# Shaping a nanobody against a Sel1 repeat-containing protein

An exposed isoleucine near the end of a helix marked the site chosen on the target, a Sel1 repeat-containing protein from Brucellaceae. Around it lay a mostly helical surface on which nonpolar side chains were mixed with polar and charged ones. All structures and changes in binding described here were computed, and none was checked by experiment.

The target sequence, possibly a single domain of the protein: MVQSQSLLQRDKPATQDRILLELGLKYAIGRDCEIDVVEAHKWLNIAAIRGNQKAARMRNQVAATMSKSELAAALRGARDWMNAH

The starting nanobody: QVQLVETGGGLVQAGGSLRLSCVASGGNFIPITVGWFRQAPGKERDFVAGIFAELPVPYYQDSVKGRFTISRDNAKNTVYLQMNSLKPEDTAVYYCKAFAGSKGNPNQWFLVWGRGTLVTVSS

Folding the sequences together gives this model.
Amino acid sequence: MVQSQSLLQRDKPATQDRILLELGLKYAIGRDCEIDVVEAHKWLNIAAIRGNQKAARMRNQVAATMSKSELAAALRGARDWMNAH
Amino acid sequence: QVQLVETGGGLVQAGGSLRLSCVASGGNFIPITVGWFRQAPGKERDFVAGIFAELPVPYYQDSVKGRFTISRDNAKNTVYLQMNSLKPEDTAVYYCKAFAGSKGNPNQWFLVWGRGTLVTVSS
Repeated sequence: MVQSQSLLQRDKPATQDRILLELGLKYAIGRDCEIDVVEAHKWLNIAAIRGNQKAARMRNQVAATMSKSELAAALRGARDWMNAH
Repeated sequence: QVQLVETGGGLVQAGGSLRLSCVASGGNFIPITVGWFRQAPGKERDFVAGIFAELPVPYYQDSVKGRFTISRDNAKNTVYLQMNSLKPEDTAVYYCKAFAGSKGNPNQWFLVWGRGTLVTVSS
């Protein structure tokens, strides 16, 4: 997990965009992890903000199931990540 | 209550094909993602393939890319796993899992697993 986030800091923009989408998919589907709606929304949202329209649609589908507190946590996480990277 | 039922498992020779179905029934629910997982004897349950219900964005474990195809038919509430070029190491019980929202309880989500279907690939 930490190594993947370090690669996001160093990679070219196109590779970084693929990794962001892959993280969102991982948490939404539960590949090698428990499904985590907060992490799924966070990474799909970052990918969407960077221009991935399919990520935006997936993000919206996940968001429809989330409580207000889960959504707030995901939005904070996305802002914090984007500000630090 | 929501139920997932896997069908289509069986015995097949190496190089053969099977198509698994995951049929969702019951309850007021909105599927968000559906995934296929498999468990070989004595091993942990492993991810195979997954898909978003509203947008067909497939996601595959590397070992099955090019051989397996996940798809869905929303009119039938069914997700398929087409398995081609089967190998003995594909032998496992295959399970589907859904991540879903509830129509009756907005802003809530839950998971449901199927009971599994056995796939045996003989050499």

Residues are numbered sequentially along each chain, not by an antibody scheme. Each variant was compared with the parent sequence, meaning the best design up to that point. Replacements always refer to the binder.

## CDR3 and CDR1 along the target helices

The N107G variant's predicted affinity for the target increased. In CDR3, N107 had only grazed target residues A64 through S67, whereas G107 formed a backbone-to-backbone hydrogen bond with target T65. Glycine can adopt conformations that are difficult for other residues, which probably let the loop bring its main chain into position. Binder F99 also gained contact with target T65, while binder F52 lost contact with target V62. This variant became the parent sequence.

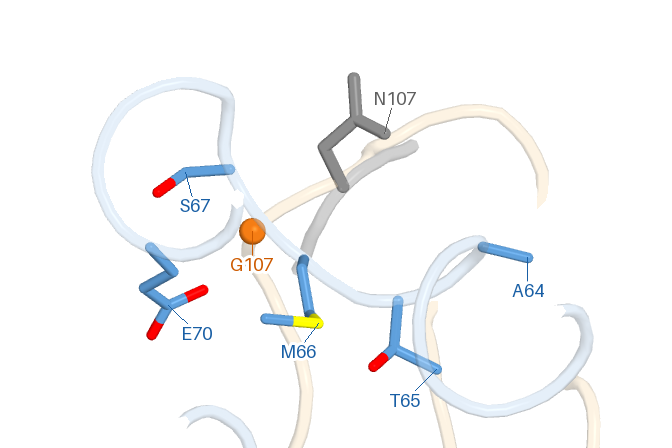
N107G is shown near target A64, T65 and M66, with the old side chain in gray, the new residue in orange and target residues in blue. Here and below, any dashes link polar atoms that lie close in one sampled model; the text follows the consensus of the predictions, so the two can differ.

With P31F, the modelled association with the target seemed to deteriorate. Neither proline nor phenylalanine at this CDR1 position touched the target consistently, so the contacts did not explain the decline. Proline restricts the backbone and may have helped to shape the loop. P31 was retained.

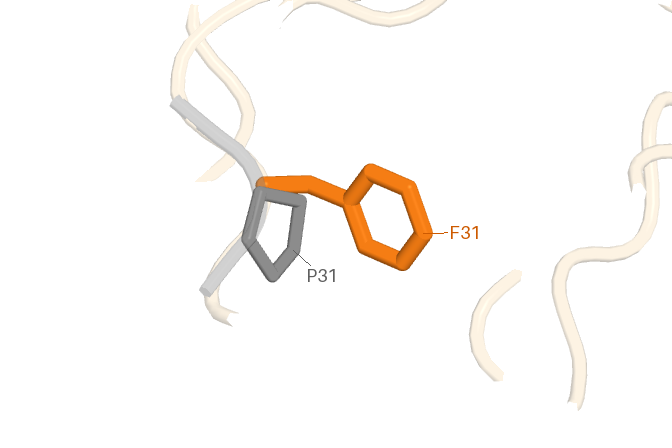
P31F is shown with no target residue close enough to be drawn.

Introducing T33A/P106R/W109R gave an improvement in predicted binding. In CDR3, W109 had rested against target V37 and donated a hydrogen bond to target E70. R109 kept the V37 contact, formed a salt bridge with E70, and both packed against target T65 and hydrogen-bonded to its backbone. Arginine suits such a spot because its aliphatic stem can cover nonpolar surface while its charged tip reaches a carboxylate.

Nearby, R106 lay against target A64, which proline had only brushed. In CDR1, A33 gave up the threonine's hydrogen bond to the backbone of target A28 but still packed against A28 and I29. Binder F52 also gained contact with target G24 and L44. Because the replacements came together, the gain could not be assigned to any one of them. All three entered the parent sequence.

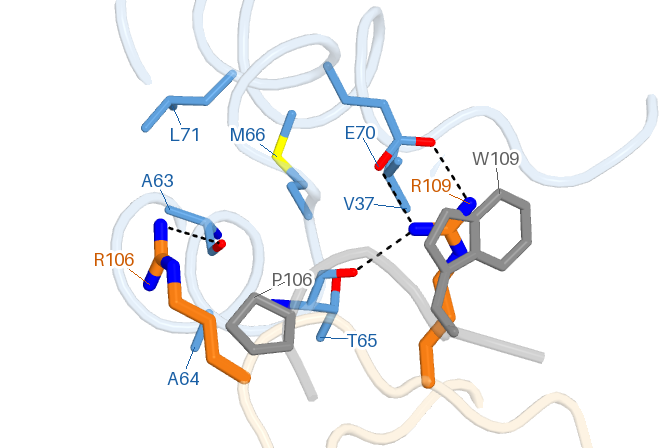
W109R and P106R are shown with target residues including V37, A64, T65 and E70.

The G35F/G101S/G107M variant's computed affinity decreased sharply. In the parent, binder G35 lay just within reach of target I29, binder G101 grazed target T65, and the backbone of binder G107 now bonded to that of target A64. The variant could not be placed reliably on the target, so its contacts were unknown. Each replacement added a side chain where there had been none, making crowding or loop strain plausible, although the position responsible could not be identified. The glycines were kept.

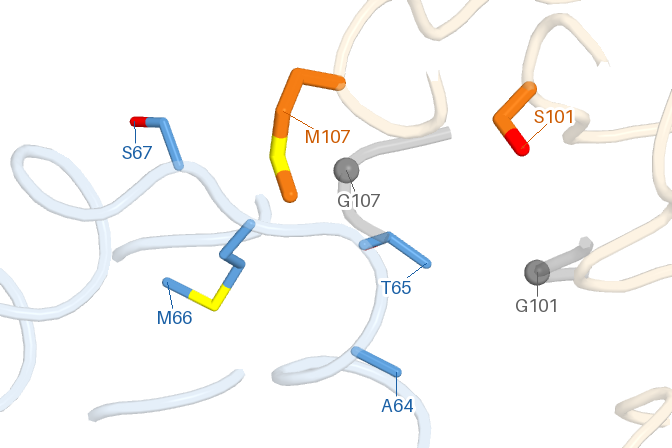
G107M and G101S are shown with target A64, T65, M66 and S67.

## The margins of CDR3 and CDR2

With Q108V, the predicted association seemed to hold. Glutamine at this CDR3 position made only glancing contact with target A64 and T65, and valine did the same. The polar amide apparently contributed little, and the parent sequence stayed as it was.

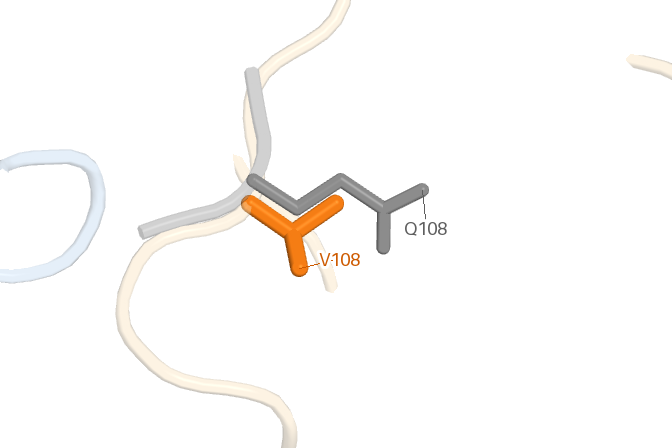
Q108V is shown without target residues, none being near enough to draw.

Introducing Q108I produced no appreciable shift in computed binding. Isoleucine also merely skimmed target A64 and T65. A hydrophobic side chain generally helps when it becomes buried, and neither branched residue appeared to find a surface to cover here. Q108 remained.

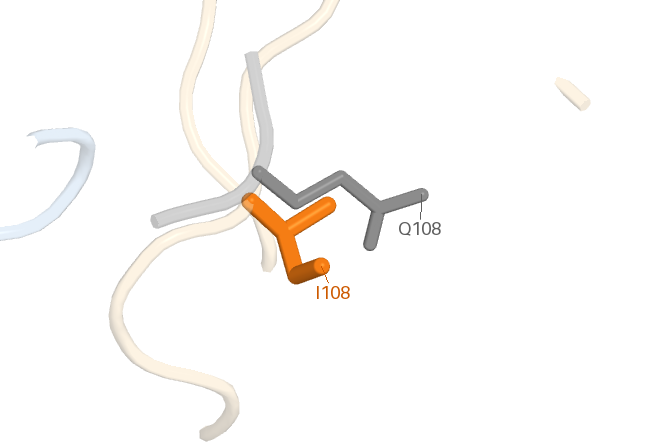
Q108I is shown with no target residue in drawing range.

The E54F variant's expected affinity was maintained. In CDR2, E54 had packed against target M58, and the phenyl ring extended that contact to target R57 and Q61. Binder I30 also reached Q61. However, binder Y59 lost its hydrogen bond to target R31, and binder F99 left target T65. The gains and losses may have cancelled, or may all have been minor. The replacement was not carried forward.

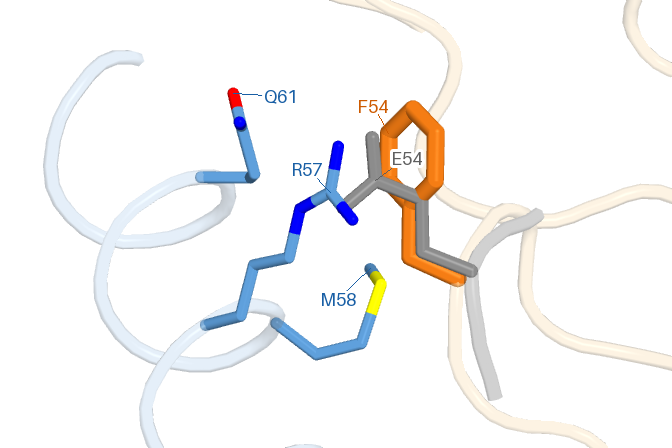
E54F is shown beside target R57, M58 and Q61.

## CDR1 opposite target I29

With I30L/I32L/G35W, the modelled association deteriorated severely. W35 packed against target I29, which glycine had scarcely reached, and the nanobody shifted on the target. Binder position 30 moved from the edge of target Q61 to A64, and position 32 from target Q61 and V62 to T65. Binder A33, F47 and F52 lost their respective contacts with target I29, R31 and G24. The disturbance thus reached well beyond CDR1, and the variant was set aside.

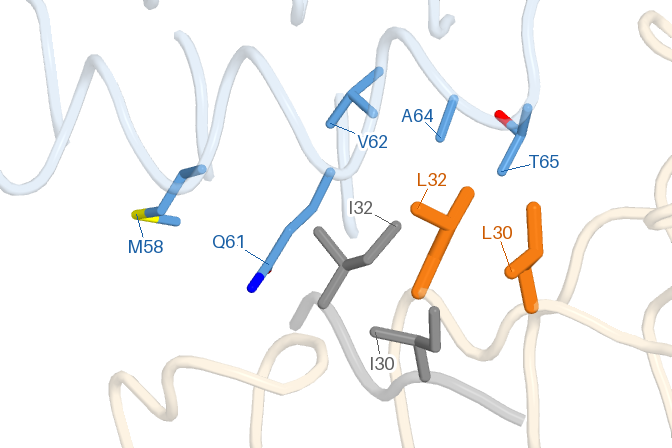
I32L and I30L are shown with target M58, Q61, V62, A64 and T65.

Introducing G35L alone brought a large decline in predicted binding. Leucine also packed against target I29, and again the binder shifted. Binder I30 and P31 found new contacts, but binder I32 lost target Q61 and V62, and binder A33 lost I29. Enlarging position 35 was therefore sufficient to do the damage. Taken with the phenylalanine and tryptophan variants, this suggested that glycine left the room that target I29 needed for the two proteins to sit closely together. G35 was retained.

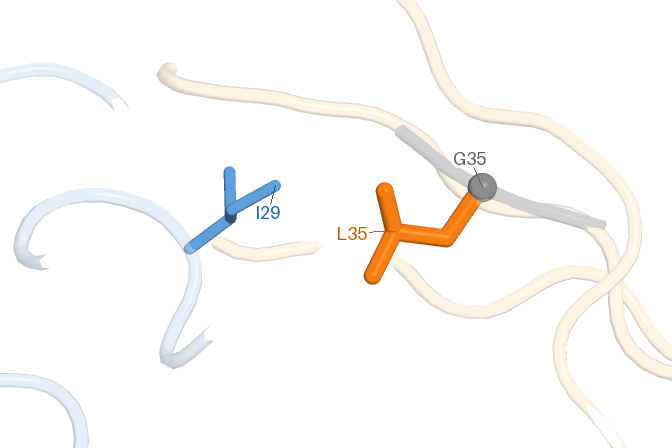
G35L is shown beside target I29, with the old binder laid onto the new pose.

## Charged side chains and their surroundings in CDR3 and CDR2

The R109Y variant's predicted affinity decreased. Tyrosine still lay against target T65, but it lost the arginine's salt bridge with target E70, its hydrogen bond to the T65 backbone and its packing against target V37. A rigid, neutral ring apparently could not stand in for a long, flexible cation. This single replacement supported a contribution from R109 itself, which stayed in the parent sequence.

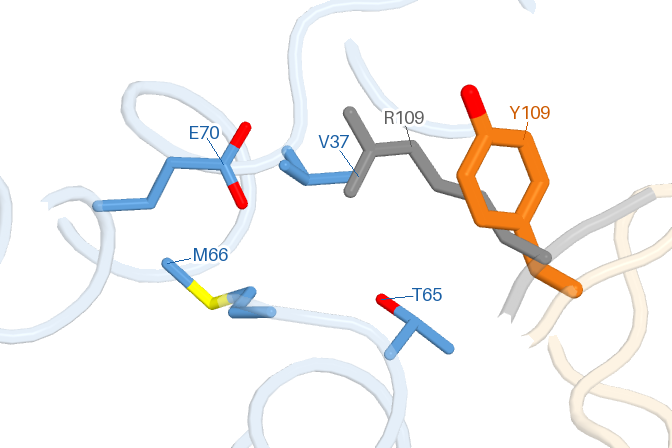
R109Y is shown with target V37, T65, M66 and E70.

With E54Q, the computed association appeared unchanged. Glutamine packed against target M58 as glutamate had, although binder F52 lost contact with target A28 and binder Y59 lost its hydrogen bond to target R31. Since acidic, amide and aromatic side chains all fared alike, the charge at position 54 seemed unimportant. E54 was kept.

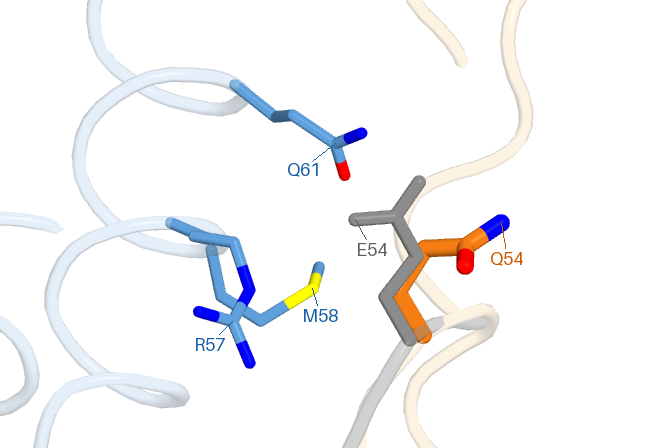
E54Q is shown next to target R57, M58 and Q61.

Introducing G50W/P56Q/R106E led to a steep decline in modelled binding. In CDR2, G50 had lightly touched target L25, whereas W50 met target I29 in a shifted complex. Q56 lost the proline's faint contact with target K54, and E106 in CDR3 lost the arginine's contact with target A64. As with G35L, binder I32 left target Q61 and V62, and binder A33 left I29. Bulk at another glycine may have displaced the binder, but the loss of proline and the charge reversal could also have contributed. None of these replacements was adopted.

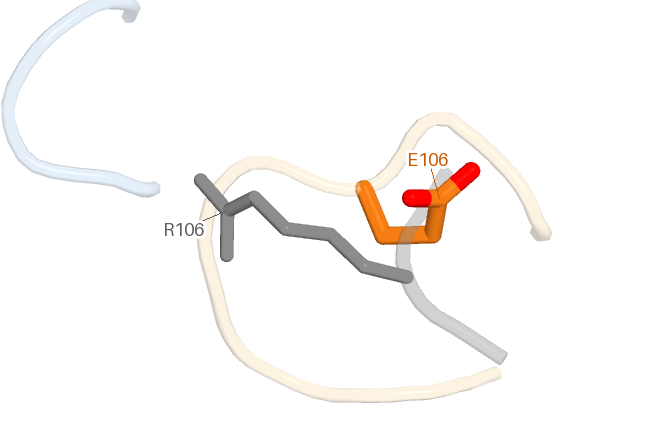
R106E is shown with the old binder laid onto the new pose and no target residue close enough to be drawn.

## CDR2 opposite target L25 and M58

The F52L variant's expected affinity fell markedly. In the parent, the ring of binder F52 spanned target G24, L25, A28, L44 and M58. Small residues such as glycine and alanine leave hollows on a helix that a broad ring can fill. Leucine reached only L25 and M58, and binder I32 slipped from target Q61 and V62 to T65. New contacts made by binder E54 and R106 evidently did not compensate. Hydrophobicity without the size and shape of the ring seemed insufficient, and F52 was retained.

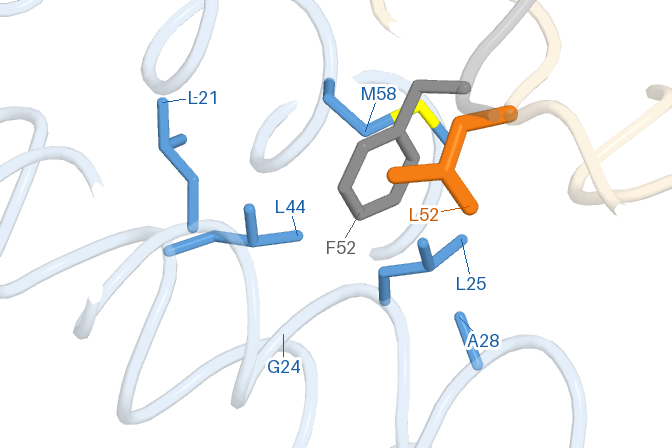
F52L is shown among target L21, G24, L25, A28, L44 and M58.

With L55Y, the predicted association seemed to hold steady. Tyrosine contacted target L21, K54 and M58 just as leucine had, while binder F52 lost target A28. The position appeared to have room for a ring, but the extra size and the hydroxyl group found no new partner. The parent sequence kept L55.

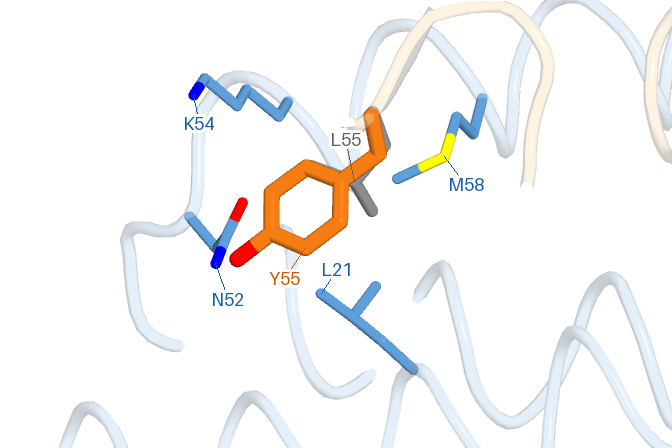
L55Y is shown with target L21, N52, K54 and M58.

Introducing P58T yielded an improvement in computed binding. Binder P58 had made no consistent contact, and threonine only brushed target E22 and L25. Binder L55 exchanged target L21 for A55, and binder Y59 lost its hydrogen bond to target R31. These small changes did not explain the gain, although removing the proline may have let CDR2 settle more favorably. P58T joined the parent sequence.

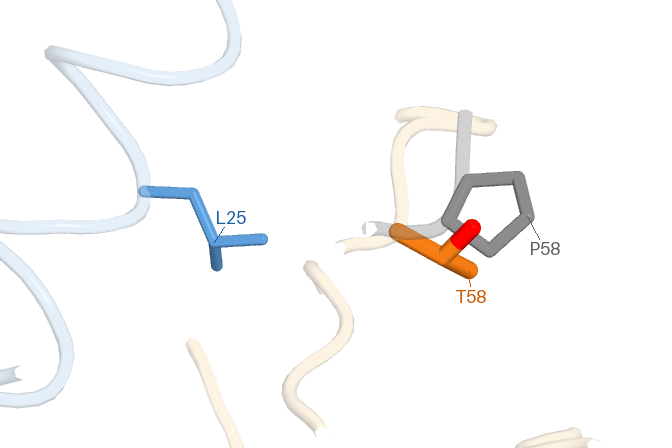
P58T is shown near target L25.

## The surfaces around target A64 and Q61

The R106V variant's modelled affinity was maintained. Arginine at this CDR3 position had packed against target A64, which valine hardly reached. Neither that contact nor the positive charge therefore seemed essential, in contrast to the interactions of binder R109. R106 stayed in place.

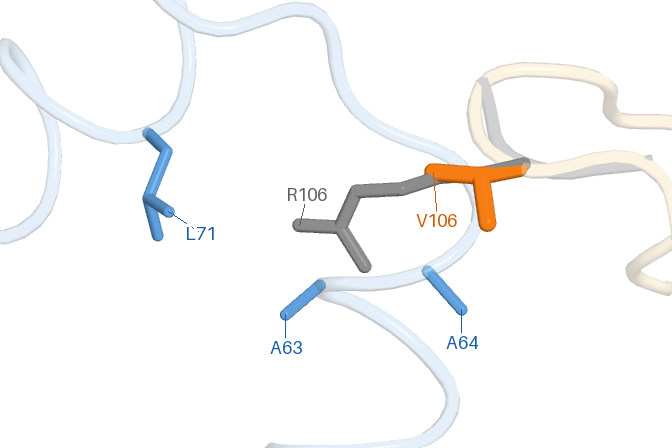
R106V is shown with target A63, A64 and L71.

With F52N, the predicted association deteriorated greatly. Asparagine formed a hydrogen bond with target Q61 but abandoned the ring's packing against target G24, L25, L44 and M58. Binder I32 also lost target M58 and V62, and binder A33 lost target A28, though some contacts formed elsewhere. A new hydrogen bond was apparently poor compensation for uncovering a nonpolar patch. As with leucine, the result pointed to a need for the larger side chain, and F52 was kept.

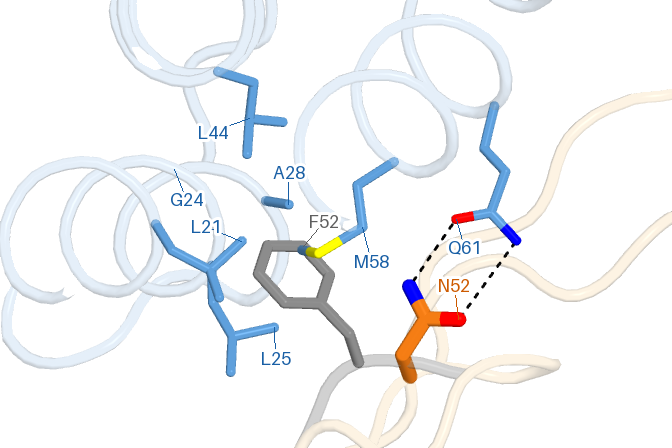
F52N is shown with target residues including G24, L25, L44, M58 and Q61.

## The interface as a whole

The best design carried T33A/P58T/P106R/N107G/W109R. It was predicted to bind far better than the starting nanobody, and its interface was modelled with confidence.

The final sequence: QVQLVETGGGLVQAGGSLRLSCVASGGNFIPIAVGWFRQAPGKERDFVAGIFAELPVTYYQDSVKGRFTISRDNAKNTVYLQMNSLKPEDTAVYYCKAFAGSKGNRGQRFLVWGRGTLVTVSS

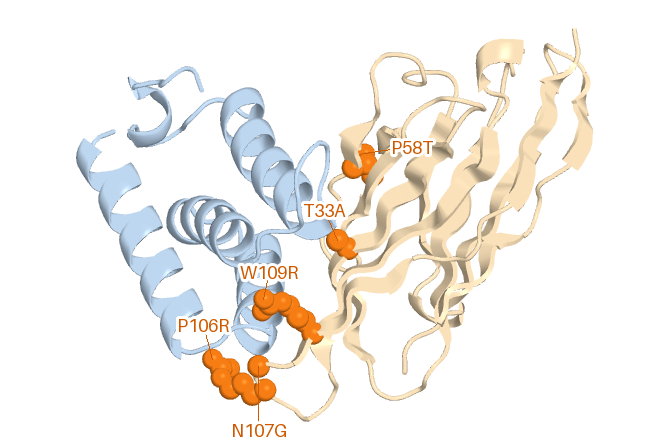
The final complex is shown with the target in pale blue, the binder in pale orange and the side chains that differ from the start as orange spheres.

The predictions favored a binder that covered the target's nonpolar surface with CDR2 and held the region around target T65 with CDR3. Binder position 52 called for a large hydrophobic ring, with phenylalanine lying over target G24, L25, L44 and M58. Position 109 was best served by arginine, which combined packing and a backbone hydrogen bond with a salt bridge to target E70. Glycine was favored at binder position 107, where the two backbones bonded directly. Supporting contacts came from binder I32 against target M58, Q61 and V62, from binder A33, F37 and K97 around target I29, and from binder F99 against target A28, V37 and T65, although none of these was tested alone.

Binder positions 54, 55 and 108 tolerated the replacements tried without predicted gain, as did position 106 with valine. Prolines had to be judged individually, since threonine was preferred at binder position 58 while proline did better than phenylalanine at 31. Above all, the predictions argued against shrinking F52, giving up the interactions of R109, or adding bulk at binder G35 and, less certainly, G50. They favored a binder that filled the hollow beside target L25 and left room for target I29.